Tuning a minibinder against a DUF3253 domain-containing protein

The binder covers a mixed surface on its target, a DUF3253 domain-containing protein from an Anaerolineales bacterium. Helices present tryptophan, histidine, leucine and glutamine side chains, while neighbouring loops and a strand offer a valine amid lysines and arginines. The 72-residue binder meets this surface with two helices.

Target sequence: MNEKPSRLHKQQKVKKKKKRLDEPVVIERIMALCHAVGPTKSITPQQVAAALDEEDWHSYLRPVRVAAAKLARDGRIEILRKGKPVDPDDFKGVIRLRLSSRDEEE

Starting binder: SEEEDEKALDRTMERIYDRIVKKYYKLIKKLGLGPGEERRMMREAEDEINSEQFGANKAAEKAAAERAAAAQ

Predicted structure:
């Protein structure tokens, strides 16, 4: 029985230092953009990612989706699919983010 | 109208998502890939989806800006 020589070098668990933003920073940016467009309009995850890092936006799309789910669970925003709120714990496909009516003031 | 523009962008985003997901699952099946390789392929699909959807979003923003400027 021959194992492939792809026995990986996974020893040294070195924490990668990347220019990743902490979740609080991503959350803050989502809220800022939602407030900027107002409670009757929505934004896309791509818009948030671009605002976080215009040149490396791709790296932030997943962090944005994770932060958006947390915000929706907390009732601060709504995650929309085809104009309707969806379950923040079970959504897929194309989404938009909109300020919850509870947070539109202040 | 801005509402019609938003819906058009969403339809474009959905078309991109569906096309690429279908493309990659078809390839996975054709090549008989196992679960590990399937996961890798779907990460590539995600990258491709993200790239095309980002471009669509930027194009929509540009078109809206040009329309607003022309209305002056």
């Amino acid at each position: 029985m021959n194992e492939k020589p792809s026995r990986l070098h996974k020893q040294q668990k070195v924490k990668k230092k990347k220019k990743r933003l902490d979740e609080p920073v991503v959350i803050e940016r989502i809220m800022a953009l939602c407030h900027a467009v107002g409670p009757t309009k929505s934004i896309t995850p791509q818009q948030v990612a671009a605002a976080l890092d215009e040149e490396d936006w791709h790296s932030y799309l997943r962090p944005v989706r994770v932060a958006a789910a947390k915000l929706a669970r907390d009732g601060r925003i709504e995650i929309l699919r085809k104009g309707k709120p969806v379950d923040p714990d079970d959504f897929k496909g194309v989404i938009r983010l909109r300020l919850s009516s509870r947070d539109e003031e202040e | 109208s801005e509402e019609e523009d938003e819906k058009a962008l969403d339809r474009t985003m959905e078309r991109i998502y569906d096309r690429i997901v279908k493309k990659y699952y078809k390839l996975i099946k054709k090549l008989g890939l196992g679960p590990g390789e399937e996961r890798r392929m779907m990460r590539e699909a995600e990258d491709e989806i993200n790239s095309e959807q980002f471009g669509a979003n930027k194009a929509a923003e540009k078109a809206a800006a040009e329309r607003a400027a022309a209305a002056q």

All structures and binding changes here are computed predictions, not laboratory measurements. Each mutant is built on and compared with the reference, the best design so far, which changes only where stated. Residues belong to the binder unless marked as the target's.

1. Q: In the first helix, D10 and E14 form salt bridges with target R96 and R81. In the second, D47 hydrogen-bonds to target H58, and F54 rests against target Q46, A50 and W57. Is D10→Q/E14→T/D47→S/F54→L neutral for binding? A: No, it is predicted to be detrimental. No reliable bound arrangement emerges. Losing salt bridges or aromatic packing could each be responsible.

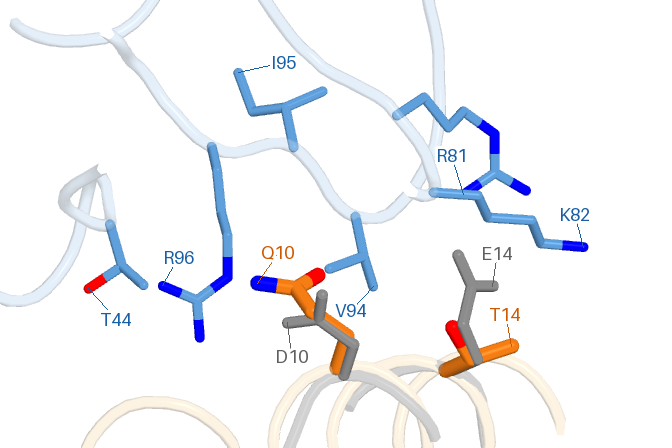
E14→T/D10→Q overlaid on the reference near target R81, V94 and R96, with old side chains gray, new ones orange and target residues blue. These views use one predicted model apiece and draw its polar contacts as dashes; the text goes by what most predictions agree on, which may be fewer bonds.

2. Q: Does F54→L alone, replacing the ring that lies on target Q46, A50 and W57, make a better binder? A: No, a worse one by prediction. The binder's placement is again uncertain. Leucine is hydrophobic too, but may be too short to span this patch.

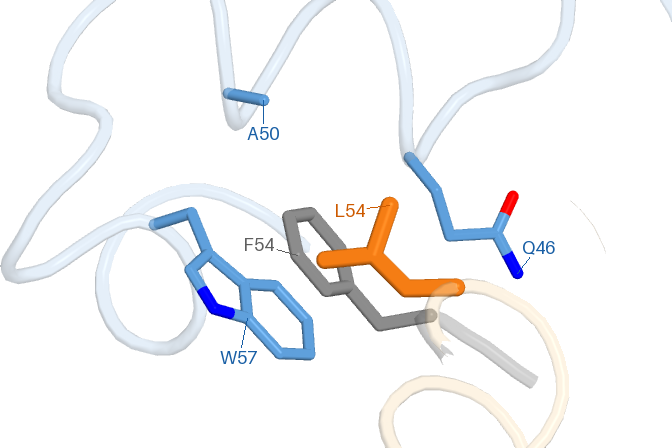
F54→L beside target Q46, A50 and W57.

3. Q: E6 and D10 both lean on target R96, D10 with a salt bridge. Would you estimate that E6→W/D10→E strengthens, weakens or preserves binding? A: Weakens, by this prediction, which yields no dependable complex. The bulky tryptophan may crowd the arginine, or the longer acid may misalign the bridge.

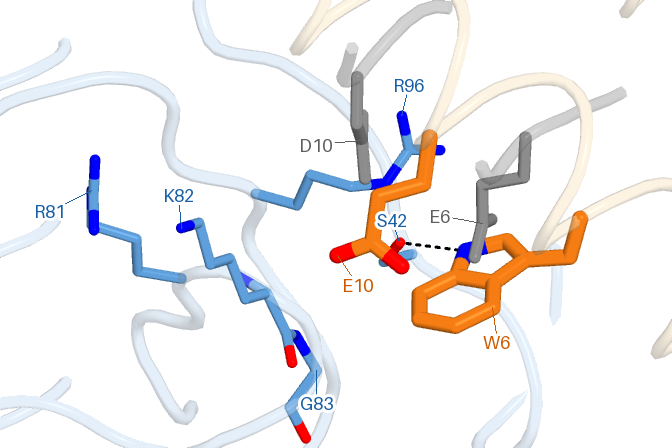
E6→W/D10→E near target S42, R81 and R96.

4. Q: E6 lies against target R96, and D47 hydrogen-bonds to target H58. How does E6→Q/D47→H alter the interaction? A: It leaves the predicted interaction about the same. Q6 still meets the arginine, while H47 keeps the hydrogen bond and also presses against target H58. Neither negative charge seems essential.

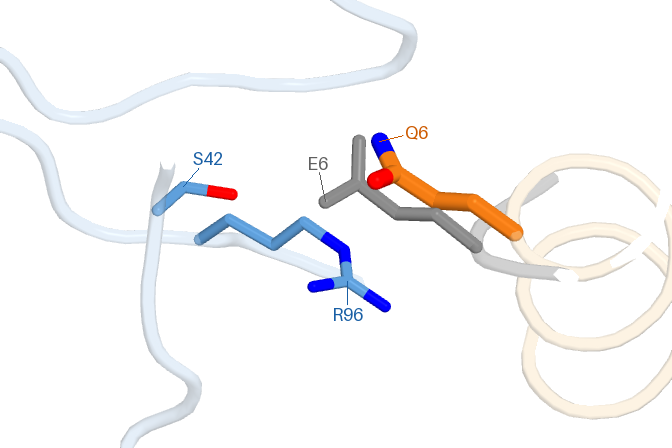
E6→Q beside target S42 and R96.

5. Q: N57, in the second helix, hydrogen-bonds to target T44 and touches target Q46. Is N57→Q a neutral change? A: No, it is predicted to be beneficial, and this mutant becomes the reference. Q57 keeps the same partners, so the contacts alone do not explain the gain. An extra methylene may let the amide reach them more comfortably.

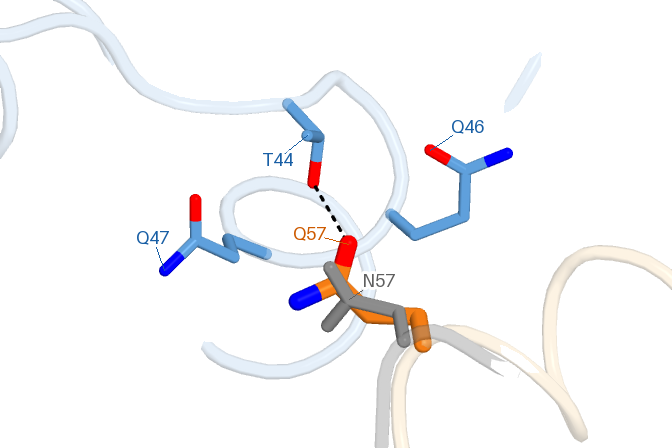
N57→Q with target T44, Q46 and Q47.

6. Q: In the first helix, E2 pairs with target K41, and L9 only grazes target R96. Does E2→R/L9→F improve the binder? A: No, predicted binding is worse. F9 settles against target R96, but R2 brings a positive charge close to target K41, and Q57 loses its packing against target Q46. Repulsion is a plausible cause, though neither mutation is tested alone.

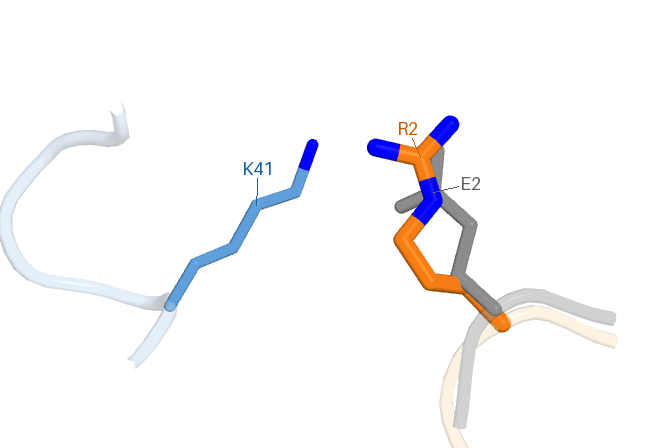
E2→R beside target K41.

7. Q: S51, in the second helix, scarcely reaches target W57. What is your best estimate: does S51→Y strengthen, weaken or preserve binding? A: Strengthens it greatly, by this prediction, and Y51 joins the reference. The tyrosine lies against target W57 and H58. Its broad ring probably covers aromatic surface that serine leaves exposed.

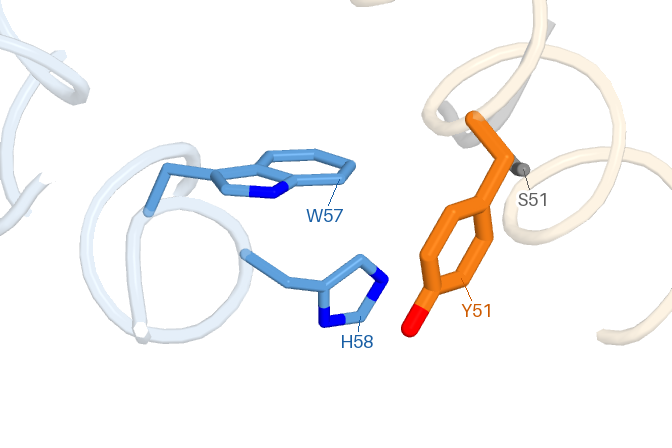
S51→Y with target W57 and H58.

8. Q: M13, in the first helix, sits on V94 in a target loop. How does M13→L change the interaction? A: The predicted interaction is sharply diminished. L13 still touches target V94, so the contacts offer no explanation. Perhaps flexible methionine fits here in a way that branched leucine cannot.

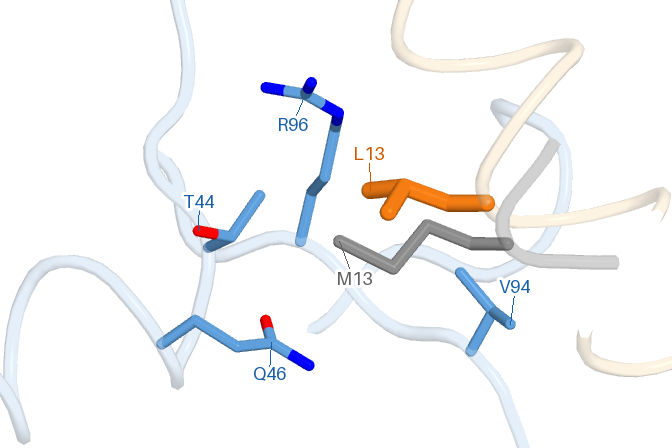
M13→L among target T44, Q46, V94 and R96.

9. Q: Q53 brushes target Q46 and V94, while F54 covers target Q46, A50 and W57. Is Q53→F/F54→M neutral? A: No, it benefits predicted binding, and both mutations carry forward. F53 packs against target Q46 and V94, while M54 keeps target Q46 and W57 but gives up A50. The new ring may fill spare room, and methionine may offer reach that leucine lacks at 54, but their effects cannot be separated.

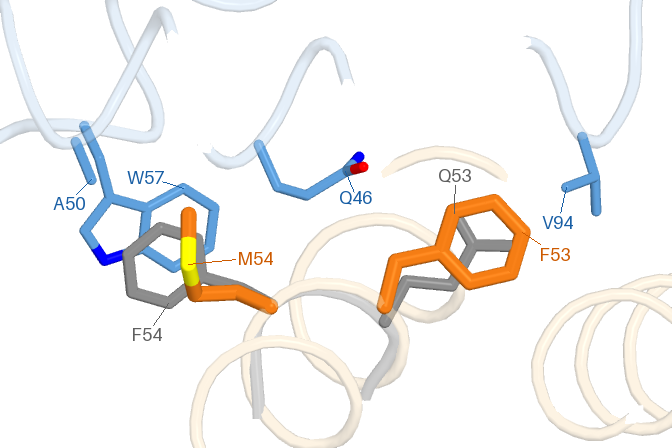
Q53→F/F54→M with target Q46, A50, W57 and V94.

10. Q: M13 touches target V94, and M54 touches target Q46 and W57. Q57 hydrogen-bonds to target T44, and K58 pairs with target E54. Does M13→I/M54→H/Q57→S/K58→H make a better binder? A: No, a far worse one by prediction, with no trustworthy placement on the target. Losing M13 is a suspect, given mutant 8, but other packing and polar contacts are at stake too.

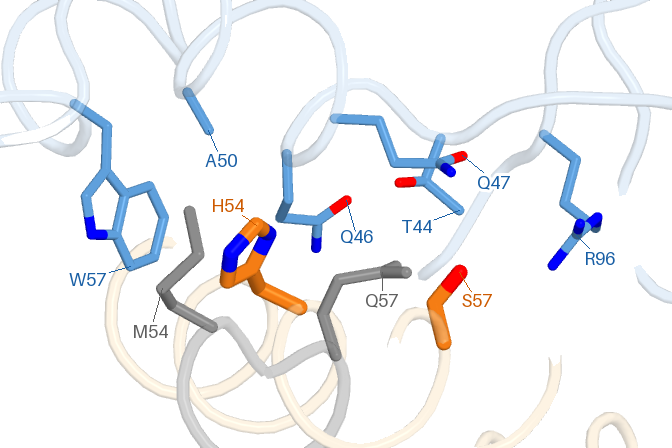
M54→H/Q57→S near target T44, Q46, Q47 and W57.

11. Q: E6 rests on target R96, N50 on target L61, and F53 on target Q46 and V94, while E38 has no consistent partner. Would you expect E6→K/E38→K/N50→D/F53→L to strengthen, weaken or preserve binding? A: Strengthens, by this prediction, and all four enter the reference. D50 still touches target L61, adding a salt bridge to target R65 and a hydrogen bond and packing with target H58. K6 lies on target R96 despite their like charges, L53 only skims its neighbours, and K38 stays uninvolved. The new contacts at 50 may outweigh costs elsewhere, though no mutant isolates them.

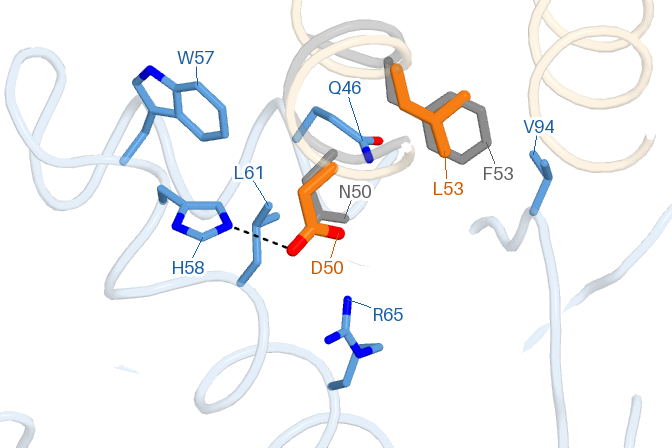
N50→D/F53→L with target Q46, H58, L61, R65 and V94.

12. Q: E14 bridges to target R81 and lies along target K82 and V94, while D50 engages target H58, L61 and R65. What does E14→A/D50→P do to the interaction? A: The predicted interaction is greatly diminished, and no convincing complex forms. Both acids are gone, and proline, which lacks a backbone amide hydrogen, may also distort the second helix.

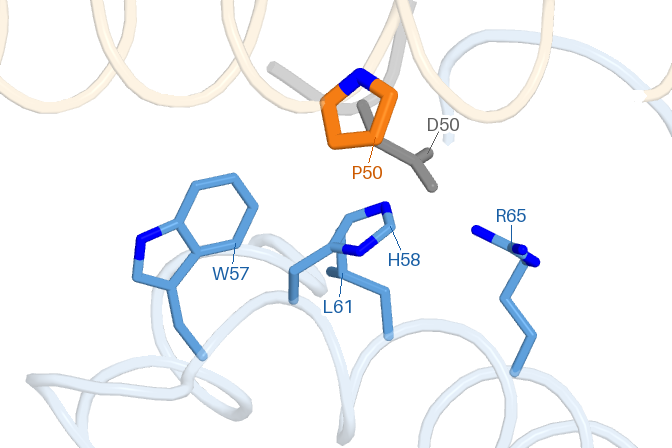
D50→P overlaid on the reference near target W57, H58, L61 and R65.

13. Q: E46, in the second helix, now forms a salt bridge with target R65. Is E46→D neutral? A: Yes, about neutral in the prediction. The shorter acid makes no lasting contact. The bridge seems dispensable, perhaps because D50 pairs with the same arginine.

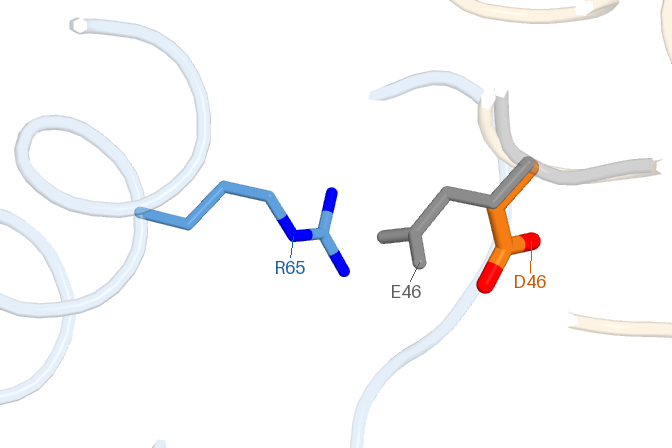
E46→D beside target R65.

14. Q: E14 pairs with target R81 and touches target K82 and V94. Does reversing its charge with E14→R make a better binder? A: No, predicted binding is much the same. R14 loses the salt bridge but keeps both packing contacts, suggesting that a long side chain matters more here than its charge.

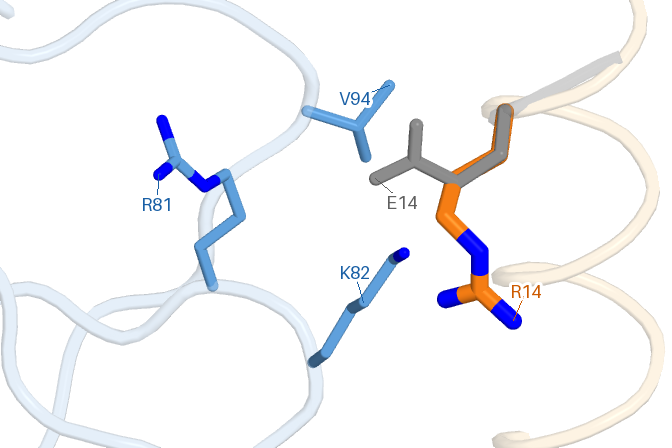
E14→R with target R81, K82 and V94.

15. Q: E46 and D50 both bridge to target R65. L53 lightly touches target Q46 and V94, and E61 grazes target Q47. By your estimate, does E46→A/D50→R/L53→H/E61→Y strengthen, weaken or preserve binding? A: Weakens it severely, by this prediction, leaving the binder's position unresolved. Target R65 would lose both acidic partners and face another arginine, a likely penalty, although the other two mutations may contribute.

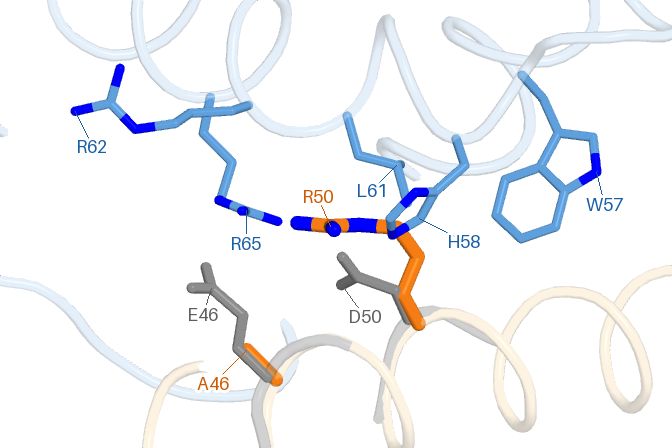
E46→A/D50→R overlaid on the reference near target H58, L61, R62 and R65.

16. Q: E2 forms a salt bridge with K41 in a target loop. How does E2→W alter the interaction? A: It leaves the predicted interaction essentially unaltered. W2 rests against target K41 and S42, so packing may make up for the lost bridge without the like-charge encounter of mutant 6.

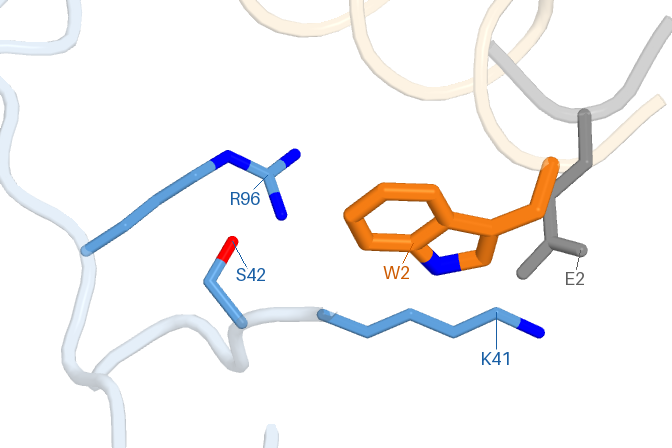
E2→W near target K41, S42 and R96.

The best design is mutant 11, predicted to bind far better than the start. It carries E6→K/E38→K/N50→D/S51→Y/Q53→L/F54→M/N57→Q.

Final binder: SEEEDKKALDRTMERIYDRIVKKYYKLIKKLGLGPGEKRRMMREAEDEIDYELMGAQKAAEKAAAERAAAAQ

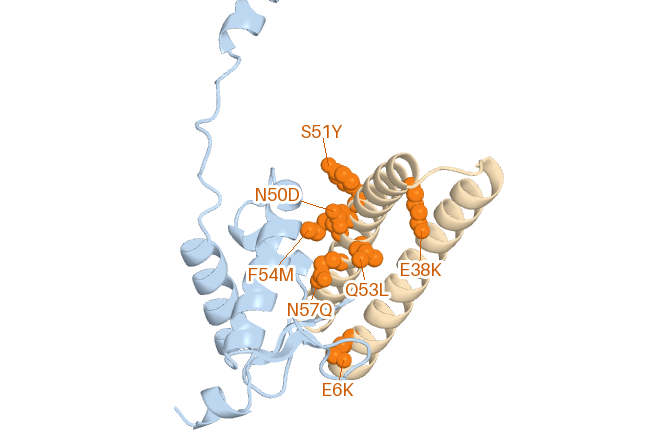
The final complex, with the target pale blue, the binder pale orange and side chains that differ from the start as orange spheres.

On the binder's second helix, the predictions favor a tyrosine ring at 51 against target W57 and H58, and glutamine at 57 reaching target T44. Each has the support of a single mutation. With less direct evidence, they favor aspartate at 50, engaging target H58 and R65, and a hydrophobic side chain with reach, methionine or phenylalanine, at 54.

On the first helix, they favor methionine at 13 over target V94, and the best design retains D10 against target R96, a long side chain at 14, and Y17 against target G93 and V94. Individual salt bridges from positions 2, 14 and 46 appear expendable. The predictions argue against leucine at 13 or 54 and, more tentatively because other mutations accompany them, against arginine at 2 and proline or arginine at 50.